# Fitting a nanobody to a helix-two turn-helix protein

How does a binder grip a surface where greasy side chains lie among charges and amides? Covering hydrocarbon is favorable, but polar groups stripped of water need new partners. That is the problem posed by the helices and loops of this site on an integration host factor-like helix-two turn-helix domain-containing protein from Actinomycetota.

Target: MAVPVLTNEQRIAASAKAVEVRIKRAALRRQLKESQISFNDVLAVAESDDIVSGMRVVTILESLPGIGKVKAATLMETCEIAFSRRMKGLGTTQAQKLRIALNGRAS

Starting nanobody: EVQLVESGGGLVQPGRSLTLSCAASGFTVSDYNMGWYRQAPGKQRELVAAIILIWIRYADSVKGRFTISRDNAKNSIYLQMNSLRPEDTALYYCAAREPGGDEPDYWGQGTQVTVSS

The two are predicted to dock like this:
């Protein structure tokens, strides 16, 4: 018996995509926290990966070791990046400011 | 001793395809960030493609034409190069970078790809 429910199929596909997005973003946050991937790597991956490019910059910063909510917000303010900014909207100058601020912190 | 050995290069006509292979020894490819780089004469070495854990990145110039892959059982990575152009002519290097590092720690000797009529 065939049950061609295009609306249901579209809803199931969208739900499956949303689950995939959540799983992959959680993995990225864990990998950042555990230093398995660097901020520079995430910048590069965001150029090729829509899931990463859609993440908020502040969420990425909060996932780095030793950077909590307050420190991440301070970095956003210092680098003049709107708090709601997503990785795909991060300008080259702003990305460079973040790289410098993060390297100076680590050294 | 760490070794990276590239193979599969050659002379091909524009529009054709090649597959490059890189066999690694002395470490497990899944523990490293693996990548392909290329260097044309007189130019700086540039990234072509990389596997960073589960994430893949490509240079803009090769997106949609090149595909990087990893075979953990063979401890190898590959570069499938389709729709080759004369501008892809270069010495292609396999490289390995420790997680969290910024630059490759190990390099292969390279395999030449020449795309010419």
């Amino acid at each position: 018996m065939a049950v061609p429910v295009l609306t249901n199929e579209q809803r199931i596909a969208a739900s499956a995509k949303a689950v995939e997005v959540r799983i992959k973003r959680a993995a990225l946050r864990r990998q950042l926290k555990e230093s398995q991937i660097s901020f520079n790597d995430v910048l590069a991956v965001a150029e090729s990966d829509d899931i990463v490019s859609g993440m908020r910059v502040v969420t990425i910063l909060e996932s780095l070791p030793g950077i909590g909510k307050v420190k991440a917000a301070t970095l956003m303010e210092t680098c003049e990046i709107a708090f709601s900014r997503r990785m795909k909207g991060l300008g080259t100058t702003q990305a460079q400011k973040l790289r410098i601020a993060l390297n100076g912190r680590a050294s | 001793e760490v070794q990276l050995v590239e193979s599969g290069g050659g002379l091909v006509q524009p529009g054709r395809s090649l597959t490059l292979s890189c066999a690694a020894s002395g470490f497990t490819v899944s523990d490293y960030n693996m990548g392909w780089y290329r260097q044309a004469p007189g130019k700086q070495r540039e990234l072509v493609a990389a596997i960073i854990l589960i994430w893949i990145r490509y240079a803009d110039s090769v997106k949609g034409r090149f595909t990087i892959s990893r075979d953990n059982a063979k401890n190898s990575i590959y570069l499938q190069m389709n729709s080759l152009r004369p501008e892809d002519t270069a010495l292609y290097y396999c490289a390995a970078r420790e997680p969290g590092g910024d630059e490759p720690d190990y390099w292969g000797q390279g395999t030449q790809v020449t795309v010419s009529s």

All structures and outcomes here are computed, not measured. Numbering runs sequentially along each chain, without an antibody scheme. Each variant is made from and compared with the current lead, initially the starting nanobody.

## Leu53 to Ile and Gly100 to Glu

Q: The binder's Leu53, in CDR2, rests against target Gln31 and Gln36, while Gly100, in CDR3, grazes target Ser35 and Gln36. What do isoleucine and glutamate do?

A: The pair is expected to hurt and is dropped. The variant cannot be placed reliably, so contacts offer no explanation.

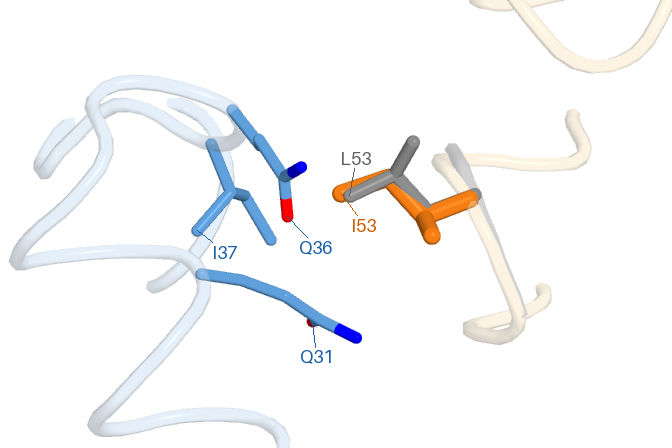
Leu53 to Ile near target Gln31, Gln36 and Ile37, with the old side chain gray, the new orange and target residues blue. Here and below, any dashes link polar atoms that lie close in one sampled model; the description keeps to bonds found in a majority of the models.

## Gly100 to Thr

Q: What if Gly100, at the edge of target Ser35 and Gln36, becomes threonine?

A: This variant is more likely to bind, by the model, and becomes the current lead. Thr100 only brushes Ser35, leaving the gain unexplained.

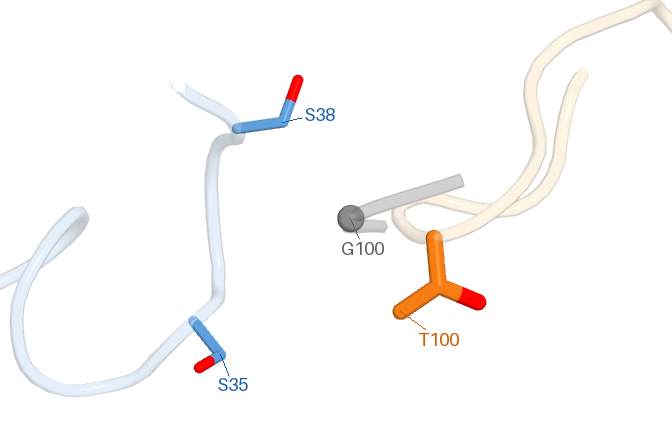
Gly100 to Thr beside target Ser35 and Ser38.

## Arg57 to Tyr

Q: Arg57 in CDR2 lies against target Ala44. How does tyrosine compare?

A: It is expected to help and is carried forward. Tyr57 also covers Ala44, whose methyl group may prefer a neutral ring to a flexible, charged neighbor.

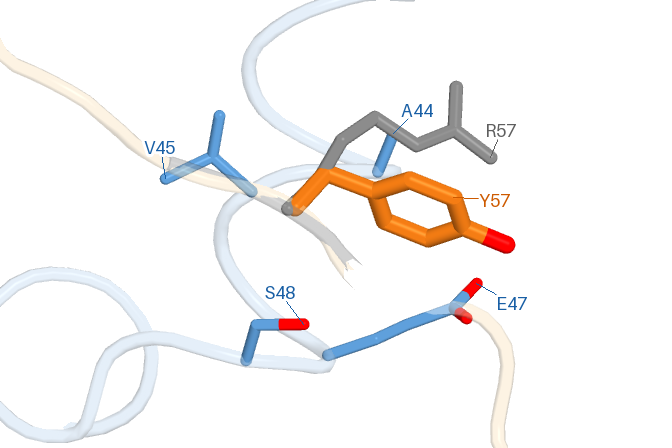
Arg57 to Tyr with target Ala44, Val45, Glu47 and Ser48.

## Tyr58 to Asp

Q: Tyr58 in CDR2 hydrogen-bonds through its backbone to target Ser48. What follows from aspartate here?

A: Predicted binding is about the same, so tyrosine stays. Asp58 keeps the backbone bond, and both it and framework Lys63 gain hydrogen bonds to Ser48. These may merely replace bonds to water.

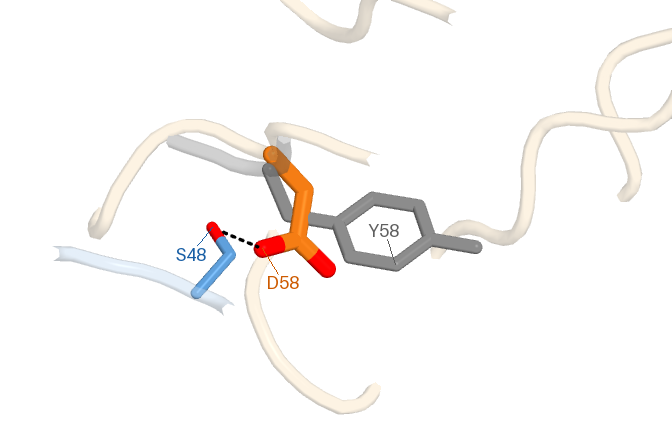
Tyr58 to Asp beside target Ser48.

## Leu53 to Met

Q: What happens when methionine takes Leu53's place against target Gln31 and Gln36?

A: The model finds binding less likely, and leucine remains. Met53 meets the same glutamines, so the cost may lie in its shape or greater flexibility.

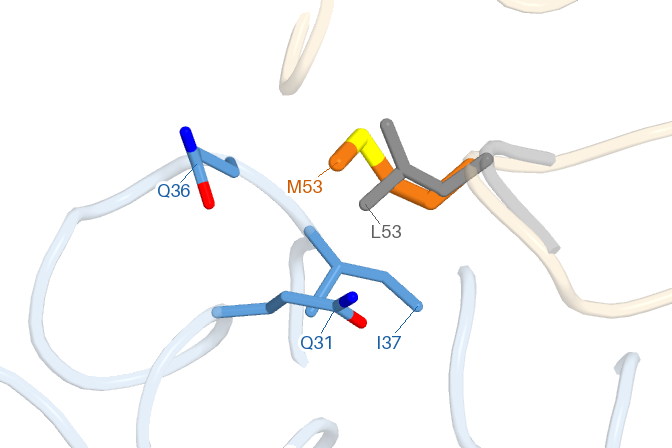
Leu53 to Met near target Gln31, Gln36 and Ile37.

## Arg97 to Leu

Q: Arg97 in CDR3 forms a salt bridge with target Asp41. How does leucine fare?

A: It is expected to hurt greatly and is rejected. No dependable arrangement emerges, plausibly because leucine cannot pair with the carboxylate.

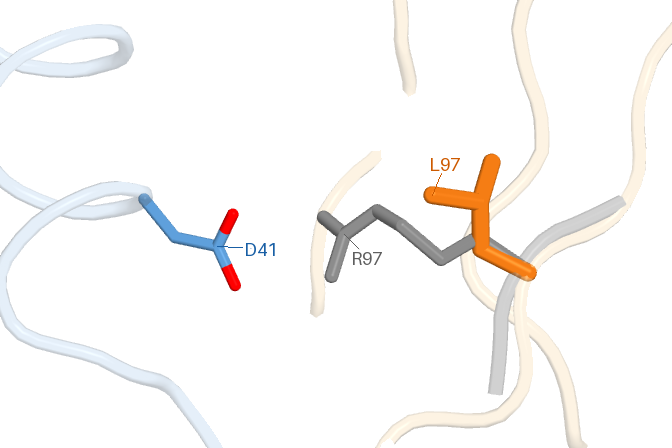
Arg97 to Leu, overlaid on the earlier design's pose, near target Asp41.

## Trp55 to Val and Tyr57 to Trp

Q: Trp55 in CDR2 nestles among target Lys24, Leu28, Val45, Asp49 and Val52 and hydrogen-bonds to Gln31. Binder Tyr57 covers target Ala44. What if they become valine and tryptophan?

A: The variant is far less likely to bind, by the model, and is discarded. Its placement is uncertain. Valine may leave the hydrophobic patch unfilled, though neither change is tested alone.

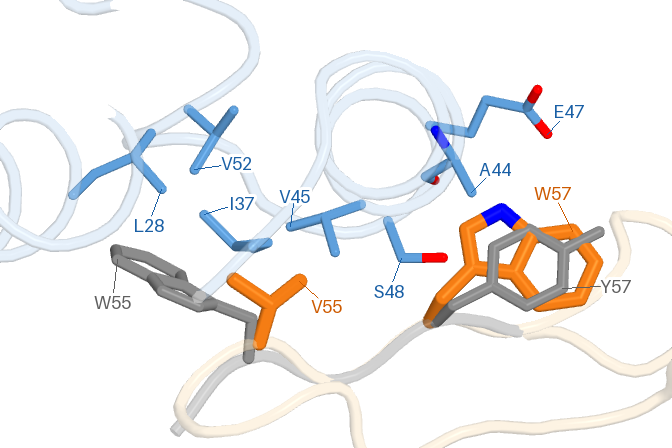
Trp55 to Val and Tyr57 to Trp, overlaid on the earlier design's pose, near target Leu28, Ala44, Val45 and Val52.

## Leu53 to Lys and Thr100 to Gly

Q: Leu53 contacts target Gln31 and Gln36, and the binder's Thr100 skims target Ser35. What do lysine and glycine bring?

A: Together they are expected to hurt, so the current lead stands. Both keep those contacts; partly burying lysine's charge may be costly.

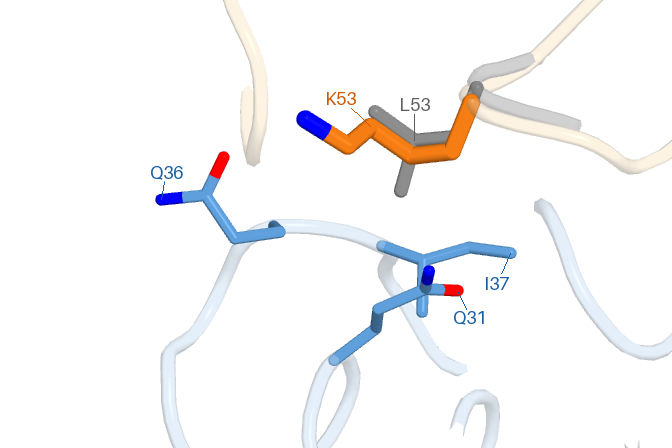
Leu53 to Lys near target Gln31, Gln36 and Ile37.

## Trp55 to Ile and Tyr58 to Thr

Q: Trp55 covers the patch around target Leu28, and Tyr58's backbone bonds to target Ser48. What about isoleucine and threonine?

A: Binding becomes much less likely, by the model, and neither is kept. No convincing complex forms. Losing the broad indole ring is a plausible cause, but is not isolated.

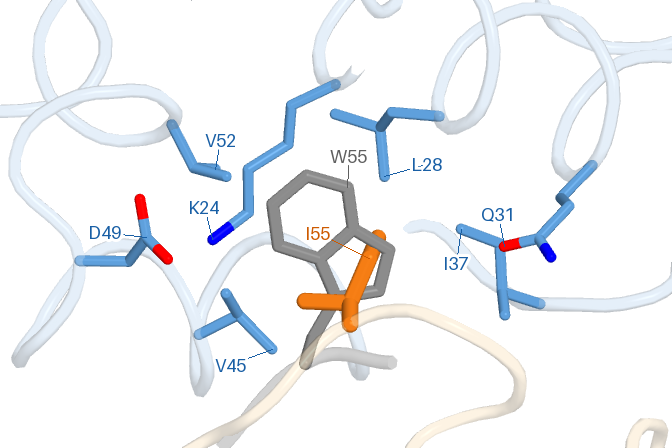
Trp55 to Ile among target Lys24, Leu28, Gln31, Val45 and Val52.

## Thr100 to Gly

Q: Thr100 lightly touches target Ser35. What if it alone returns to glycine?

A: Little difference is expected, and threonine stays. Gly100 makes a backbone-to-backbone hydrogen bond with target Gln36. Threonine's earlier advantage thus seems dependent on context, and lysine is the likelier culprit in the variant containing Leu53 to Lys.

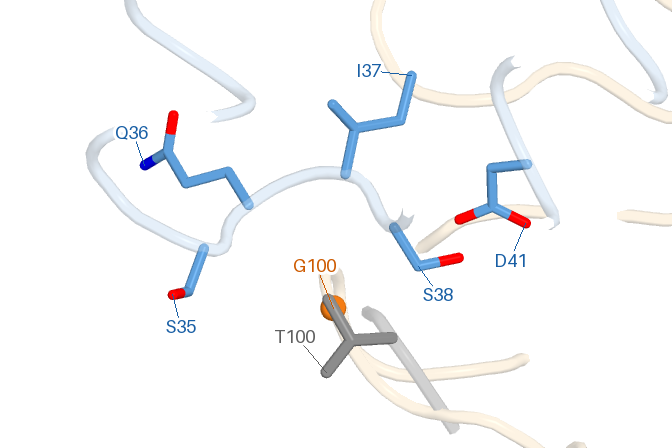
Thr100 to Gly along target Ser35, Gln36, Ile37 and Ser38.

## Tyr58 to His

Q: Tyr58 meets target Ser48 through its main chain. What does histidine do?

A: The variant is about as likely to bind, by the model, and is not adopted. His58 preserves the backbone bond, which seems indifferent to the side chain.

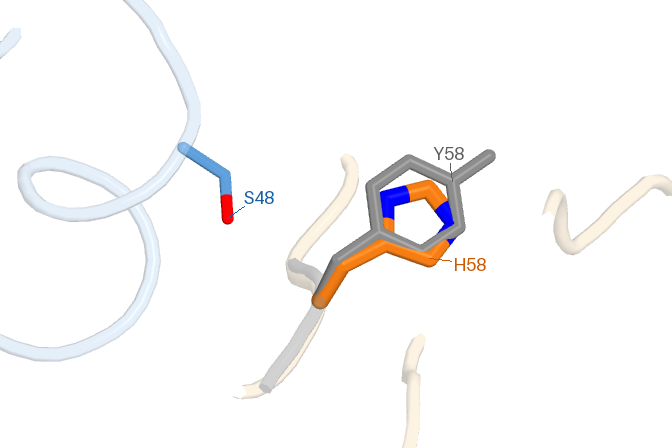
Tyr58 to His beside target Ser48.

## Tyr58 to Ser and Pro99 to Gly

Q: Tyr58 bonds to target Ser48, while Pro99 in CDR3 just reaches target Gln36. How do serine and glycine fare?

A: They are expected to help, and both enter the current lead. Ser58 keeps the backbone bond, and Gly99 has no lasting target contact. Removing proline might let CDR3 settle differently, but neither change can be credited alone.

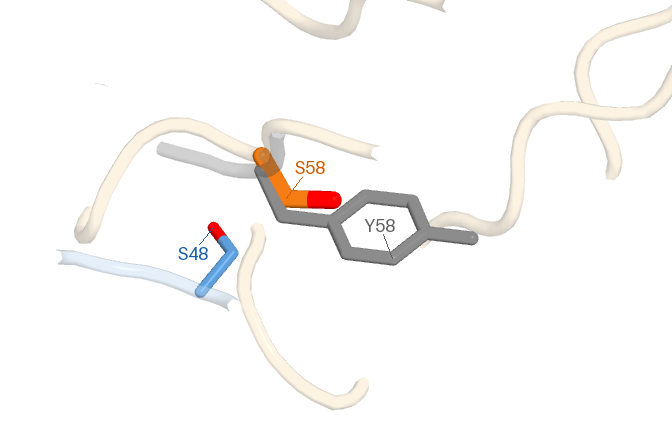
Tyr58 to Ser beside target Ser48.

## Ile56 to Gln

Q: Ile56 in CDR2 grazes target Val45 and Ser48. What is the effect of glutamine?

A: This change is expected to hurt, so isoleucine remains. Gln56 makes the same faint contacts, which do not explain the loss.

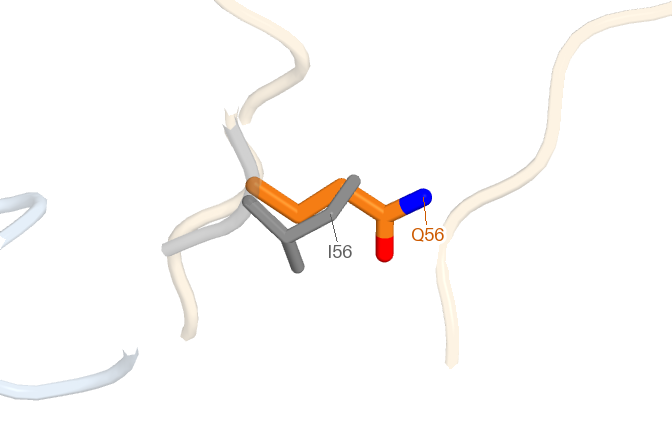
Ile56 to Gln, with no target residue near enough to draw.

## Trp55 to Tyr

Q: Trp55 spans target Lys24, Leu28, Val45, Asp49 and Val52 and bonds to Gln31. How does tyrosine compare?

A: It is less likely to bind, by the model, and tryptophan stays. Tyr55 retains the hydrogen bond and presses against target Gln31 and Ile37, but loses Asp49. Binder Leu53 also gains Ile37. Despite these new contacts, the smaller ring probably fills the site less well.

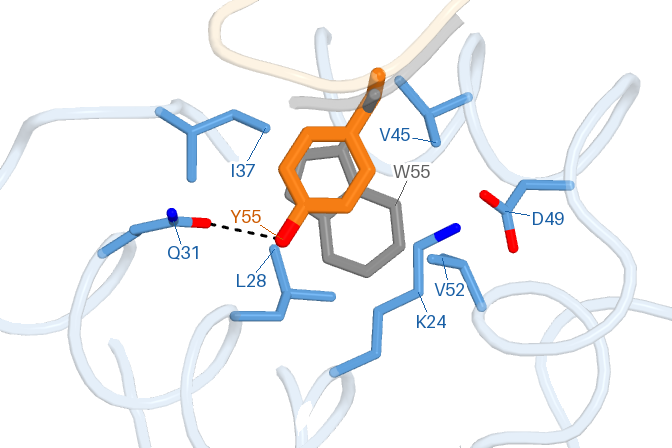
Trp55 to Tyr among target Lys24, Leu28, Gln31, Ile37, Val45, Asp49 and Val52.

## Leu53 to Asn and Tyr57 to Leu

Q: The binder's Leu53 leans on target Gln31 and Gln36, and its Tyr57 on Ala44. Suppose they become asparagine and leucine?

A: The combination is expected to hurt badly and is dropped. Asn53 touches and hydrogen-bonds to Gln31 but loses Gln36, while Leu57 reaches target Ala44 and Val45. The new bond may not repay the loss of leucine's nonpolar surface or tyrosine's ring.

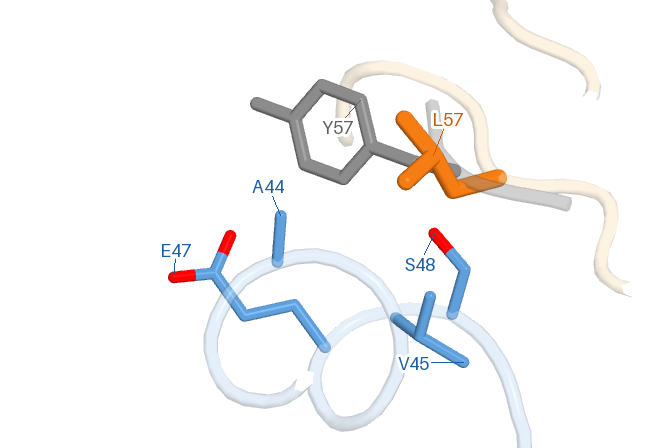
Tyr57 to Leu with target Ala44, Val45, Glu47 and Ser48.

## Leu53 to Tyr and Tyr57 to Arg

Q: What if Leu53, on the target's glutamines, becomes tyrosine while Tyr57, on target Ala44, returns to arginine?

A: By the model, binding is far less likely, and the current lead holds. The contacts persist, and Arg57 adds a salt bridge to target Asp41. Undoing the earlier gain at position 57 probably contributes, and Tyr53 may be too bulky.

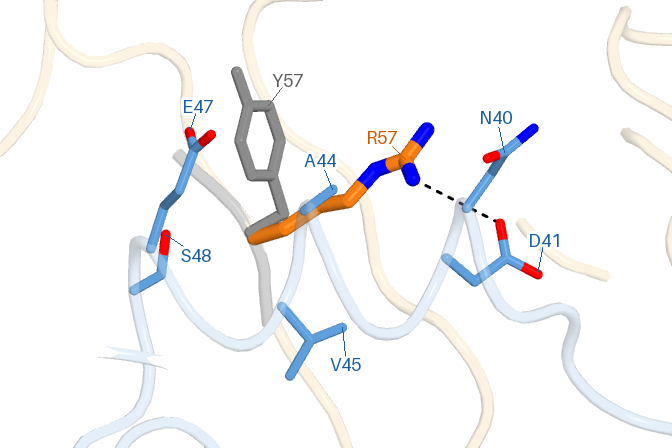
Tyr57 to Arg near target Asn40, Asp41, Ala44 and Val45.

## Arg97 to Tyr

Q: Arg97 pairs with target Asp41. What does tyrosine do there?

A: The change is expected to hurt severely and is rejected. As with leucine, the binder finds no reliable placement, suggesting that a hydroxyl cannot replace the positive charge.

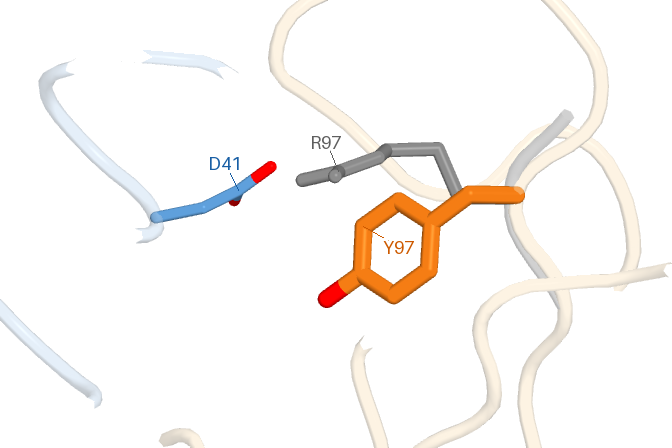
Arg97 to Tyr, overlaid on the earlier design's pose, near target Asp41.

## Leu53 to Glu and Thr100 to Gly

Q: Leu53 touches target Gln31 and Gln36, and the binder's Thr100 now rests on target Ile37 and Ser38. What follows from glutamate and glycine?

A: This variant is much less likely to bind, by the model, and is set aside. Glu53 keeps the glutamines and adds Ile37. Gly100 trades threonine's packing for backbone bonds with target Ser35 and Gln36, and binder Asn33 bonds to Gln36's backbone. Burying a carboxylate may outweigh these gains, though the changes are not separated here.

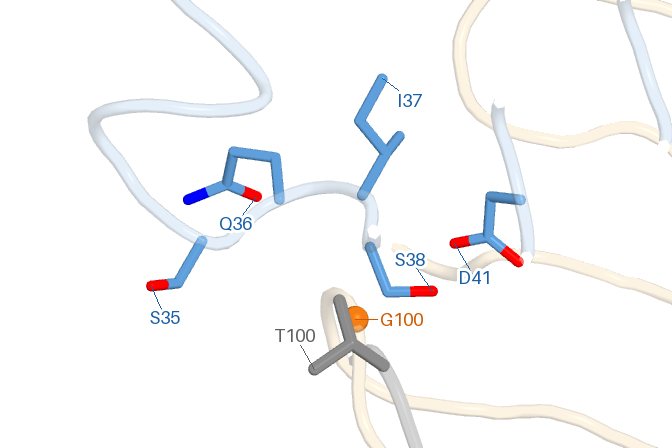
Thr100 to Gly along target Ser35, Gln36, Ile37 and Ser38.

## What the target asks of a binder

The best design carries Arg57 to Tyr, Tyr58 to Ser, Pro99 to Gly and Gly100 to Thr. By the model, it is far more likely to bind than the start, although its interface is predicted with only moderate confidence.

Final nanobody: EVQLVESGGGLVQPGRSLTLSCAASGFTVSDYNMGWYRQAPGKQRELVAAIILIWIYSADSVKGRFTISRDNAKNSIYLQMNSLRPEDTALYYCAAREGTGDEPDYWGQGTQVTVSS

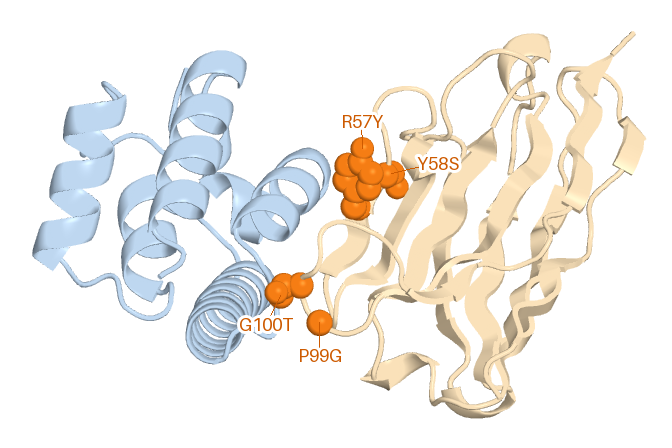
The final complex, with the target pale blue, the binder pale orange and side chains that differ from the start as orange spheres.

The predictions favor a large aromatic, Trp55, on the target's patch around Leu28, Val45 and Val52, and a positive Arg97 opposite target Asp41. Around these, they prefer nonpolar Leu53 against the target's glutamines, Tyr57 over target Ala44, and isoleucine over glutamine at binder position 56.

Binder position 58 bonds through its backbone and tolerates several side chains, with serine favored in company with Gly99. Thr100 packs against the target's loop, though its benefit varies. Binder Ile52 contacts target Ile37 and Asp41, and framework Lys63 bonds to the backbone of target Glu47, whose charge lies near the like charge of binder Asp60; these positions remain untested.

The predictions argue against shrinking Trp55, neutralizing Arg97, or putting charged or polar groups at position 53. They also warn against giving up a well-fitting side chain just to add a hydrogen bond or salt bridge.